A phenylalanine on a β-strand, with glutamates for neighbors, was the most distinctive residue of this site on the probable glycine cleavage system H protein. The binder was an antibody Fv. All structures and binding effects described here were model predictions, and experiments might show otherwise.

Target: MSEIPENLSYTEDHEWVGPNEGDGVKVGITDYAQDALSDVVFVELPNVGDTYQRGEVMAVAESVKAASDIYAPIAGKIIAVNDKLEESPELVNESPYGSGWMVVIDPSEDMSALIDAESYKNSLD

Starting Fv: VH: QVQLVQSGAEVKKPGASVKVSCKASGYTFTRYLMHWVRQAPGQGLEWMGRIVPRSDHTKYAPRLQDRVTMTRDTSTSTVYMELSSLRSEDTAVYYCARLTLVSKDSYWGQGTTVTVSS VL: DVVMTQSPLSLPVTLGQPASISCKSSQSFLKRGAPYRLHWFQQRPGQSPRRLIYKTSKRSSGVPDRFSGSGSGTDFTLKISRVEAEDVGVYYCMQTLQFPYTFGQGTRLEIK

The two are predicted to dock like this:
């Protein structure tokens, strides 16, 4: 069973949204998504300052099997990216909710489109 | 400044191989994919494949998969494209390109002319 | 393979007038995220290509605002609001919806 932290918010496309120490919210992909991808070998991240609409492709994770789109879970501006993924893309696999975070978004909308951990867990069945 | 500088023009006979280099500077080499695109005389652009510089993972266009090999040397920030069993239809300009398809920056090498003639 | 079909293939334009280039895909870009998989490139005479538009409508760094892109589904358009002499060249659309990535056959823009 994949790990689904209860303190995060989710999309049905396997993105998570969580608190950031500073401004904005952290975003990454779920344990379910990293397992389905297999070994991630490259992550294409956006530039700081770029803006996205909810559901717009903002990143790509390339694994040994496939390339997978990562969608913006909430509209807003990118205010940070995880530079460690350049040297260590496997952090997406090893620590999807921790060191494997991808971007920090400064939201331009509320979080009402996101679902909680229980609803996300039910969507996997 | 980001620069992609390719090796010089080559003239080859059918059945030979060619290896084109692309030296990157002005950015963190391993942070970005490198693509190869070619253009036959008077024709359009053809995507050949791409390489992940950190890991050496590659993806090739199926049409070329049996004949193309892409490699890199991280110590010199250089990618290579080798095309074997050359045919006259492989005569083209070969480009390396940093095609970041999610963000606003994109860069191309100057091109390398490869001529295959008997 | 996804086939990208451009029209026109040759586009003579008077300086200062608008230009429009069409790109049609053999496969639909209607799925979520898919409309962001269409890009436009310019190749001036004797030069390497450069990207003008990515993700259907976003201008790349250094591209003048007279260039714009739009579209969805199978139909995409590149527009130049006022053609300048430096715009002479060949324009290509490119899809990154699926491997192998493919370009349109090109549209040659000329000043008449």
């Amino acid at each position: 069973m994949s790990e689904i932290p209860e303190n995060l918010s989710y999309t049905e496309d396997h993105e998570w949204v969580g608190p950031n120490e500073g401004d904005g919210v952290k975003v990454g992909i779920t344990d379910y998504a990293q397992d389905a991808l297999s070994d991630v070998v490259f992550v294409e991240l956006p530039n700081v300052g770029d803006t996205y609409q909810r559901g717009e492709v903002m990143a790509v994770a390339e694994s040994v099997k496939a390339a997978s789109d990562i969608y913006a879970p909430i509209a807003g501006k990118i205010i940070a990216v995880n530079d460690k993924l350049e040297e260590s893309p496997e952090l997406v696999n090893e620590s999807p909710y921790g060191s494997g975070w991808m971007v920090v978004i400064d939201p331009s909308e509320d979080m009402s489109a996101l679902i909680d951990a229980e609803s996300y867990k039910n969507s996997l069945d | 400044q980001v620069q992609l500088v390719q090796s010089g023009a080559e003239v080859k006979k059918p059945g030979a191989s060619v290896k084109v280099s692309c030296k990157a500077s002005g950015y963190t080499f391993t942070r970005y994919l490198m693509h190869w695109v070619r253009q036959a005389p008077g024709q359009g652009l053809e995507w050949m494949g791409r390489i992940v510089p950190r890991s050496d993972h590659t993806k090739y266009a199926p049409r070329l998969q049996d004949r193309v090999t892409m490699t890199r040397d991280t110590s010199t920030s250089t990618v290579y494209m080798e095309l074997s069993s050359l045919r006259s239809e492989d005569t083209a300009v070969y480009y390396c390109a940093r095609l970041t398809l999610v963000s606003k920056d994109s860069y191309w090498g100057q091109g390398t002319t490869v001529t295959v003639s008997s | 393979d996804v086939v990208m079909t451009q029209s026109p293939l040759s586009l003579p334009v008077t300086l200062g007038q608008p230009a429009s280039i069409s790109c049609k895909s053999s496969q639909s870009f209607l799925k979520r995220g898919a409309p962001y998989r269409l890009h436009w490139f310019q190749q001036r005479p004797g030069q390497s290509p450069r990207r003008l538009i990515y993700k259907t409508s976003k201008r790349s760094s250094g591209v003048p605002d007279r260039f714009s892109g739009s579209g969805s589904g199978t139909d995409f358009t590149l527009k130049i609001s006022r053609v300048e002499a430096e715009d002479v060249g060949v324009y290509y659309c490119m899809q990154t919806l699926q491997f192998p990535y493919t370009f349109g056959q090109g549209t040659r823009l000329e000043i008449k």

The prefixes H: and L: mark the binder's heavy and light chains, and unprefixed residues belong to the target. Numbering is sequential along each chain and follows no antibody scheme. Each mutant was made from, and compared with, the best design so far, called the template. The starting Fv had no reliable docking pose, so its contacts were unknown.

## Mutant 1: H:33

The substitution was L to F at position H:33, in CDR-H1, exchanging a branched aliphatic side chain for an aromatic ring. It was computed to be unfavorable. The mutant also lacked a dependable pose, so contacts offered no explanation.

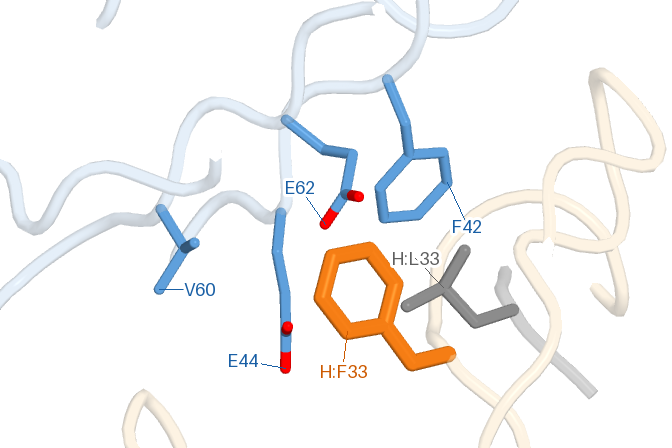
L to F at H:33, with the old side chain gray, the new one orange, and target F42, E44, V60 and E62 blue. Only one of the repeated predictions is pictured each time, with dashes for its possible hydrogen bonds; a bond that most other predictions lack is treated as absent in the text.

## Mutant 2: L:37

In CDR-L1, R to N at position L:37 replaced a long, positive side chain with a short, neutral amide. This was expected to reduce affinity, and the binding mode stayed unresolved. Losing positive charge may have been costly against so acidic a target.

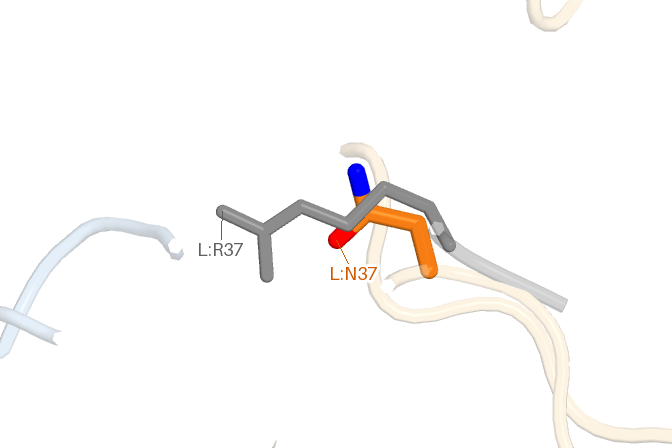
R to N at L:37, with the old binder overlaid on the new pose and no target residue near enough to draw.

## Mutant 3: H:33

L to N at position H:33 kept roughly the leucine's shape but made it polar. The result was computed to be unfavorable, with docking still uncertain. Hydrophobic character may have mattered here.

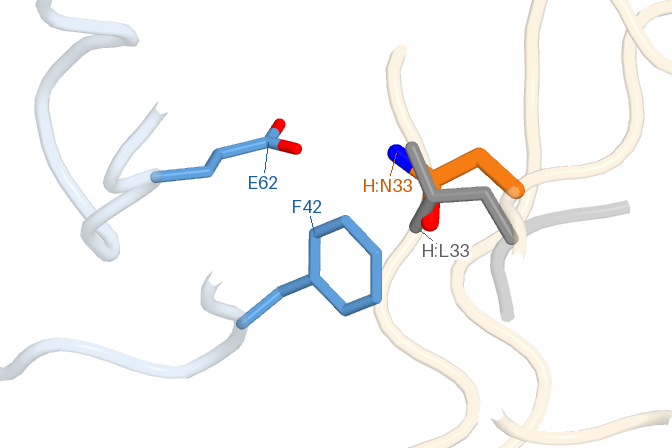
L to N at H:33, shown with target F42 and E62.

## Mutant 4: H:100 and L:37

T to K at position H:100 added a charge to CDR-H3, while R to A at position L:37 removed one from CDR-L1. Together they were expected to reduce affinity. No trustworthy pose emerged, and their effects could not be separated.

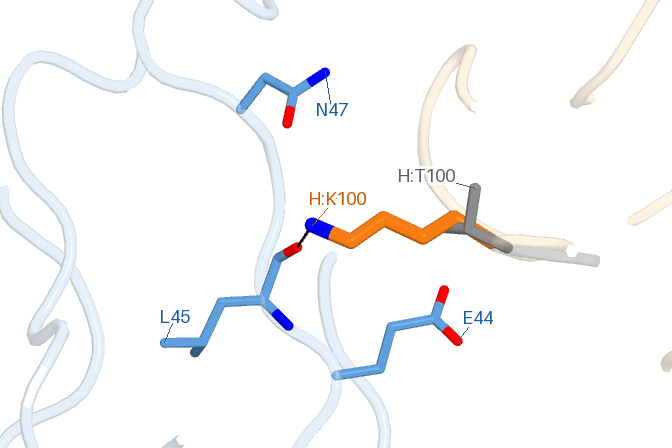
T to K at H:100, with target E44, L45 and N47.

## Mutant 5: H:31 and L:37

Two arginines became aromatic: R to F at position H:31, in CDR-H1, and R to W at position L:37. The pair was computed to be unfavorable. Contacts remained unknown, though shedding two positive charges could have weakened attraction to the target.

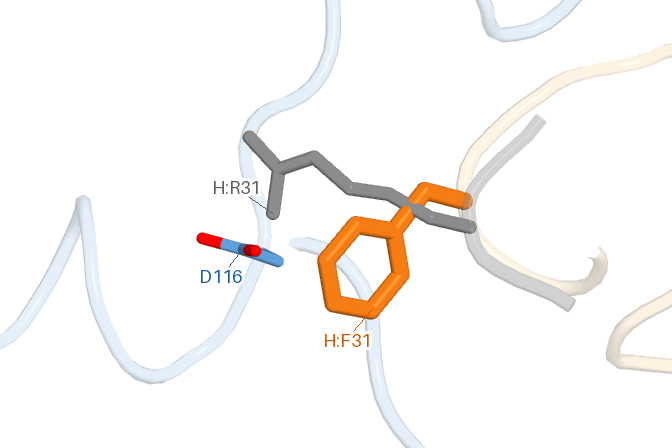
R to F at H:31, with target D116 and the old binder superimposed on the new pose.

## Mutant 6: H:30 and L:37

T to S at position H:30 trimmed a methyl group from CDR-H1, and R to G at position L:37 removed a whole side chain. Reduced affinity was expected, with no settled pose to explain why.

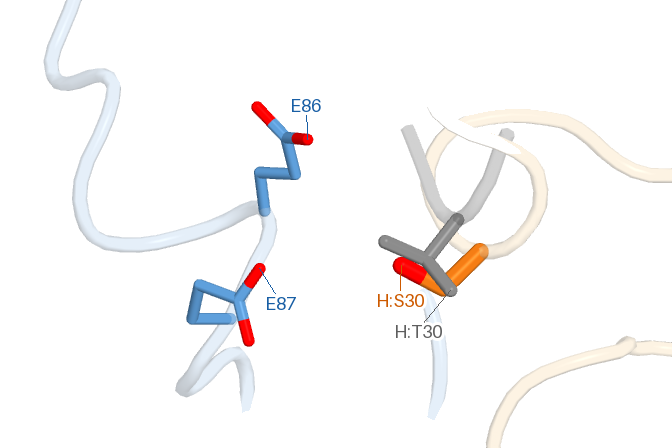
T to S at H:30, alongside target E86 and E87.

## Mutant 7: H:52 and H:105

V to M at position H:52 lengthened a hydrophobic side chain in CDR-H2, and D to T at position H:105 removed a negative charge from CDR-H3. The combination was computed to be unfavorable, and its placement on the target remained unclear.

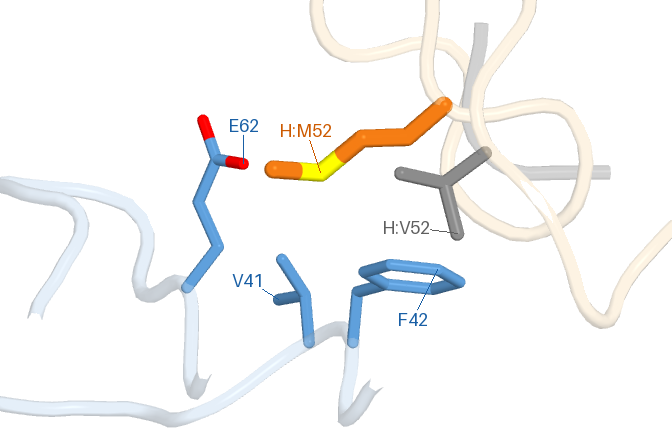
V to M at H:52 in the double mutant, with target V41, F42 and E62.

## Mutant 8: H:52

Here V to M at position H:52 was made alone. It was expected to reduce affinity. A compact, β-branched side chain may have suited the position better than a long, flexible one, although there was no reliable structure to confirm this.

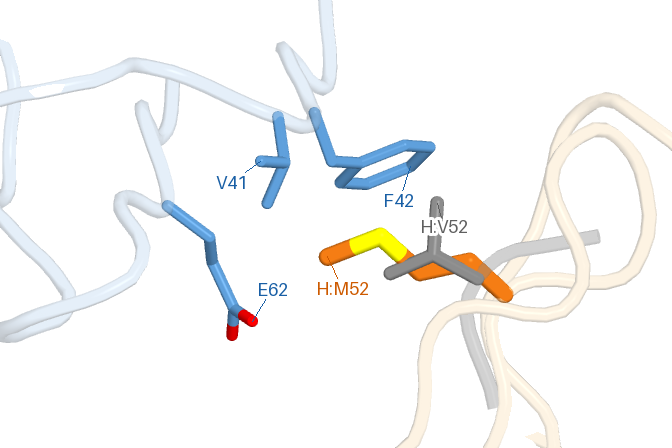
V to M at H:52 alone, with target V41, F42 and E62.

## Mutant 9: H:33

L to W at position H:33 introduced the largest aromatic side chain. It was computed to be unfavorable and left the pose undefined. Leucine had now outranked two larger residues and a polar one, suggesting a preference for moderate hydrophobic bulk.

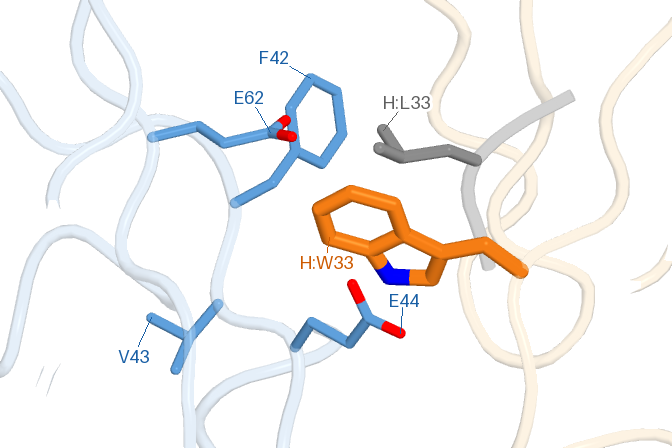
L to W at H:33, with target F42, V43, E44 and E62.

## Mutant 10: H:54 and L:36

R to D at position H:54 reversed a charge in CDR-H2, and Y to H at position L:36 put a smaller ring in CDR-L1. These substitutions were expected to reduce affinity. Repulsion from the acidic target was plausible, but no credible contacts were available to support it.

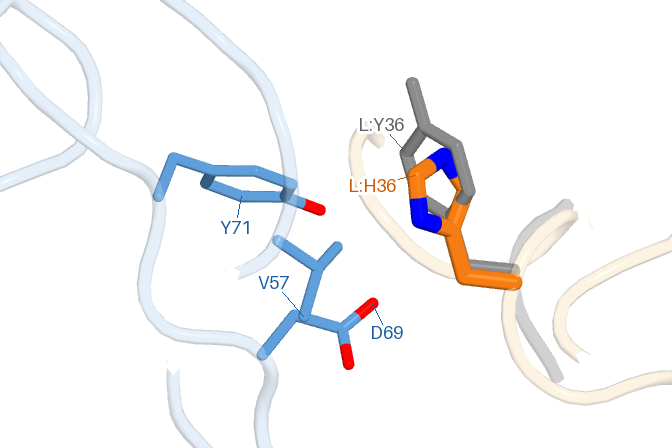
Y to H at L:36, with target V57, D69 and Y71 and the old binder overlaid on the new pose.

## Mutant 11: L:37

R to P at position L:37 removed the charge and constrained the backbone. Proline was computed to be unfavorable, and docking stayed ambiguous. Every mutant lacking this arginine had fallen behind, which suggested that its loss mattered whatever replaced it.

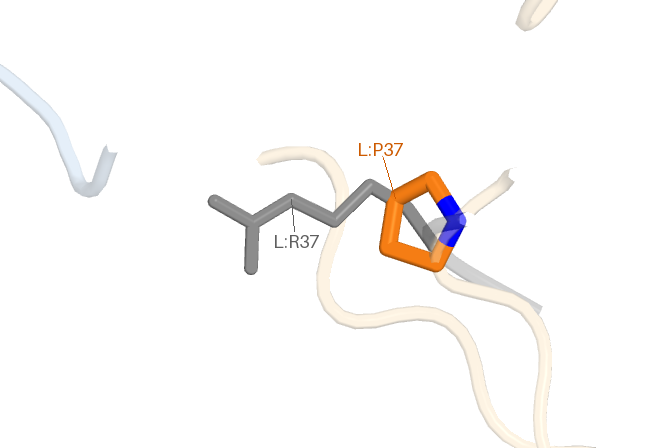
R to P at L:37, with the old binder superimposed on the new pose and no target residue within drawing range.

## Mutant 12: L:99

F to Y at position L:99 added a hydroxyl to a CDR-L3 ring whose contacts were unknown. This was expected to enhance affinity greatly, and the mutant became the template. The Fv now had a well-defined pose, in which L:Y99 hydrogen-bonded to E62 on a target strand. Phenylalanine cannot donate that bond to a carboxylate, so the hydroxyl probably helped fix the binder's orientation.

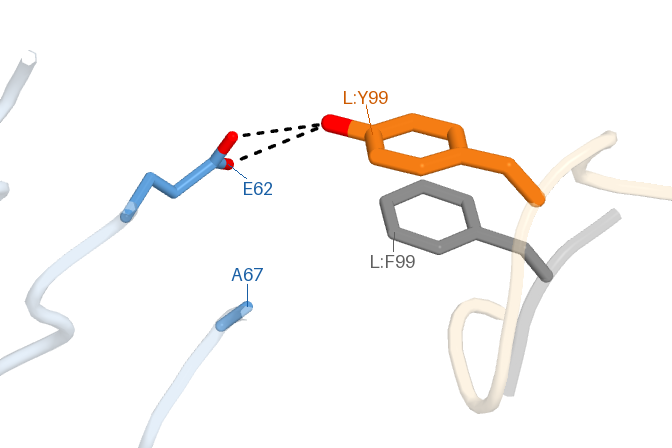
F to Y at L:99, with target E62 and A67.

## Mutant 13: L:36

Y to G at position L:36 removed a CDR-L1 ring that rested against E56 and V57 in a target loop. The substitution was computed to be unfavorable. Glycine made no persistent target contact, so lost packing was the likely cost, perhaps along with a more flexible CDR.

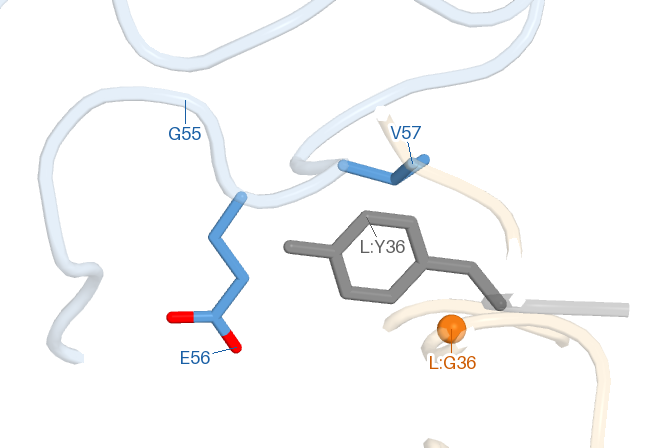
Y to G at L:36, with target G55, E56 and V57.

## Mutant 14: H:54 and L:32

R to N at position H:54 was paired with R to Q at position L:32, in CDR-L1. In the template, H:R54 formed a salt bridge with E86 and lay against E87, both in a target helix. L:R32 formed a salt bridge with D13 and met Y71 through packing and a backbone hydrogen bond.

A large reduction in affinity was expected, and the mutant could no longer be docked with confidence. Neutral amides cannot form salt bridges, so two anchors were probably lost, though the share of each was unknown.

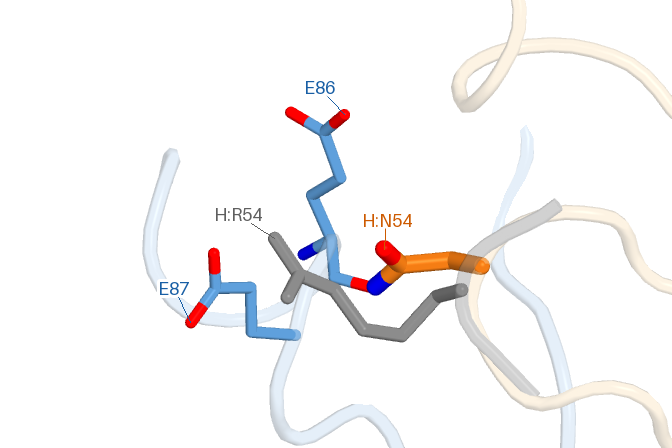
R to N at H:54, with target E86 and E87.

## Mutant 15: H:103 and H:104

CDR-H3 received S to K at position H:103 and K to P at position H:104. The serine had only grazed N47 and D50, and the old lysine had no lasting target contact. The pair was computed to be favorable and was carried forward in the template.

H:K103 hydrogen-bonded to the backbone of L45, lay along P46 and N47, and formed a salt bridge with E86, while H:P104 just brushed N47. Nearby, H:R31 switched its salt bridge from D83 to E86, and H:T30 lost its hydrogen bond and packing with E86. Shifting the lysine by one position apparently brought its charge within reach of the target. Proline may also have steadied the loop, but neither substitution was tested alone.

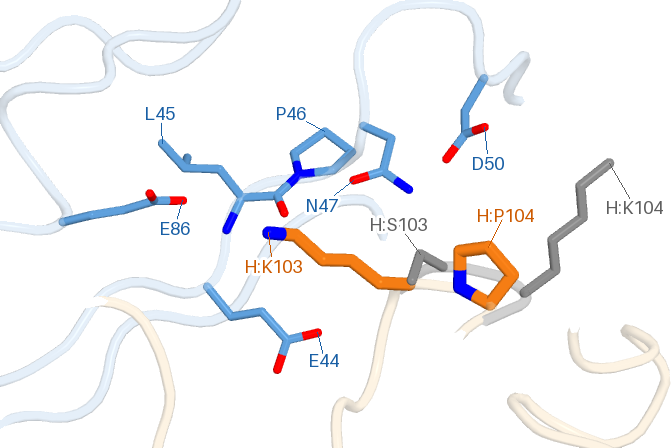
S to K at H:103 and K to P at H:104, with target E44, L45, P46, N47, D50 and E86.

## Mutant 16: H:32 and H:103

Y to F at position H:32, in CDR-H1, accompanied K to S at position H:103. The tyrosine had only a glancing contact with F42, whereas the lysine engaged L45, P46, N47 and E86. This mutant was computed to be strongly unfavorable.

H:F32 still skimmed F42, but H:S103 made only faint contact with E44 and N47. Also lost were the H:R31 salt bridge to E86, the H:R54 hydrogen bond to the E87 backbone, and the packing of H:T100 against E44, although L:R32 gained a backbone hydrogen bond to Y71. The contacts pointed to the missing lysine as the likelier cause, without excluding a role for the tyrosine hydroxyl.

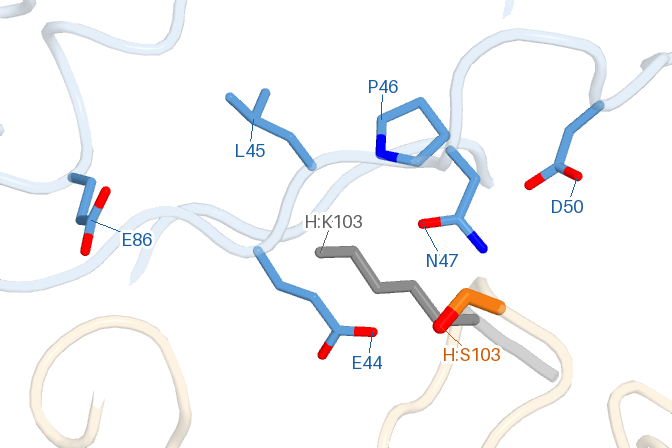
K to S at H:103, with target E44, L45, P46, N47, D50 and E86.

## Mutant 17: L:34

A to Y at position L:34 enlarged a CDR-L1 residue that had no stable contact with the target. Affinity was expected to stay about the same, and the template was kept. The tyrosine likewise found no consistent partner, which probably explained the indifference. L:Y99 lost its packing against E62, at no evident net cost.

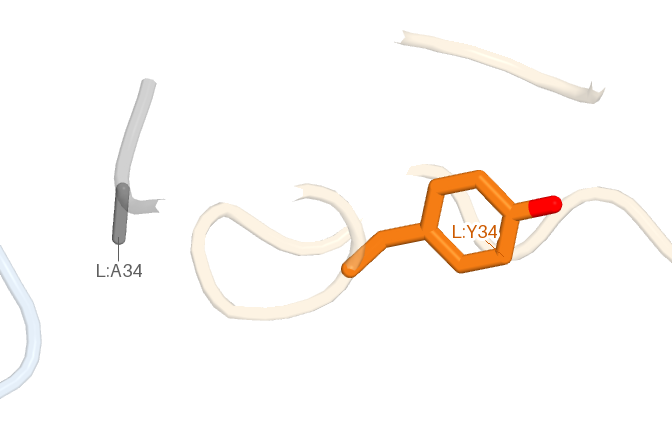
A to Y at L:34, with the old binder overlaid on the new pose and no target residue close enough to show.

## The best design and the target's preferences

Mutant 15 was the best overall, with a predicted affinity far above that of the start. It carried F to Y at position L:99, S to K at position H:103 and K to P at position H:104.

Final Fv: VH: QVQLVQSGAEVKKPGASVKVSCKASGYTFTRYLMHWVRQAPGQGLEWMGRIVPRSDHTKYAPRLQDRVTMTRDTSTSTVYMELSSLRSEDTAVYYCARLTLVKPDSYWGQGTTVTVSS VL: DVVMTQSPLSLPVTLGQPASISCKSSQSFLKRGAPYRLHWFQQRPGQSPRRLIYKTSKRSSGVPDRFSGSGSGTDFTLKISRVEAEDVGVYYCMQTLQYPYTFGQGTRLEIK

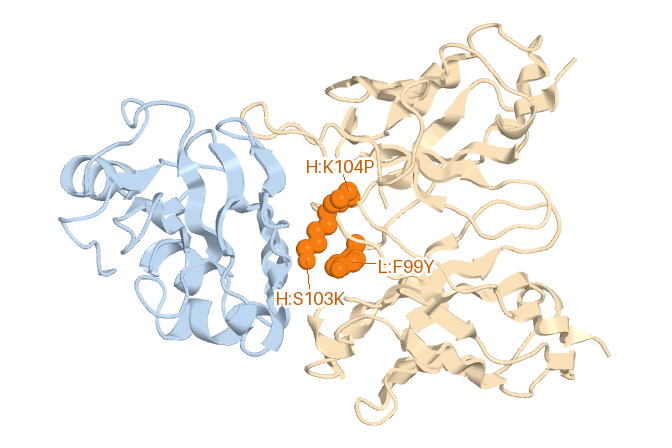
The final complex, with the target pale blue, the binder pale orange, and side chains that differ from the start as orange spheres.

The predictions favored a hydrophobic center surrounded by positive charges and hydrogen-bond donors. In the final model, aliphatic H:L33 and H:V52 sat against F42. H:L101 covered V60, H:V102 covered V57 through A59, and both hydrogen-bonded to E44 through their backbones.

Around them, E62 was met by the L:Y99 hydroxyl and H:R50, and E86 by H:K103 and H:R31, while H:R54 held the E87 backbone. On the light chain, L:R32 paired with D13, L:R37 with D69, and both L:K55 and L:K58 with E56. The roles of H:R50, H:L101, H:V102, L:K55 and L:K58 rested on modelled contacts alone, since none was varied.

The clearest computed preference was for tyrosine over phenylalanine at L:99, with further support for lysine at H:103 beside proline at H:104. The predictions argued against aromatic or polar replacements at H:33, methionine at H:52, glycine at L:36, and removing the arginines that faced acidic residues. Extra bulk at L:34, away from the contacts, brought no predicted benefit.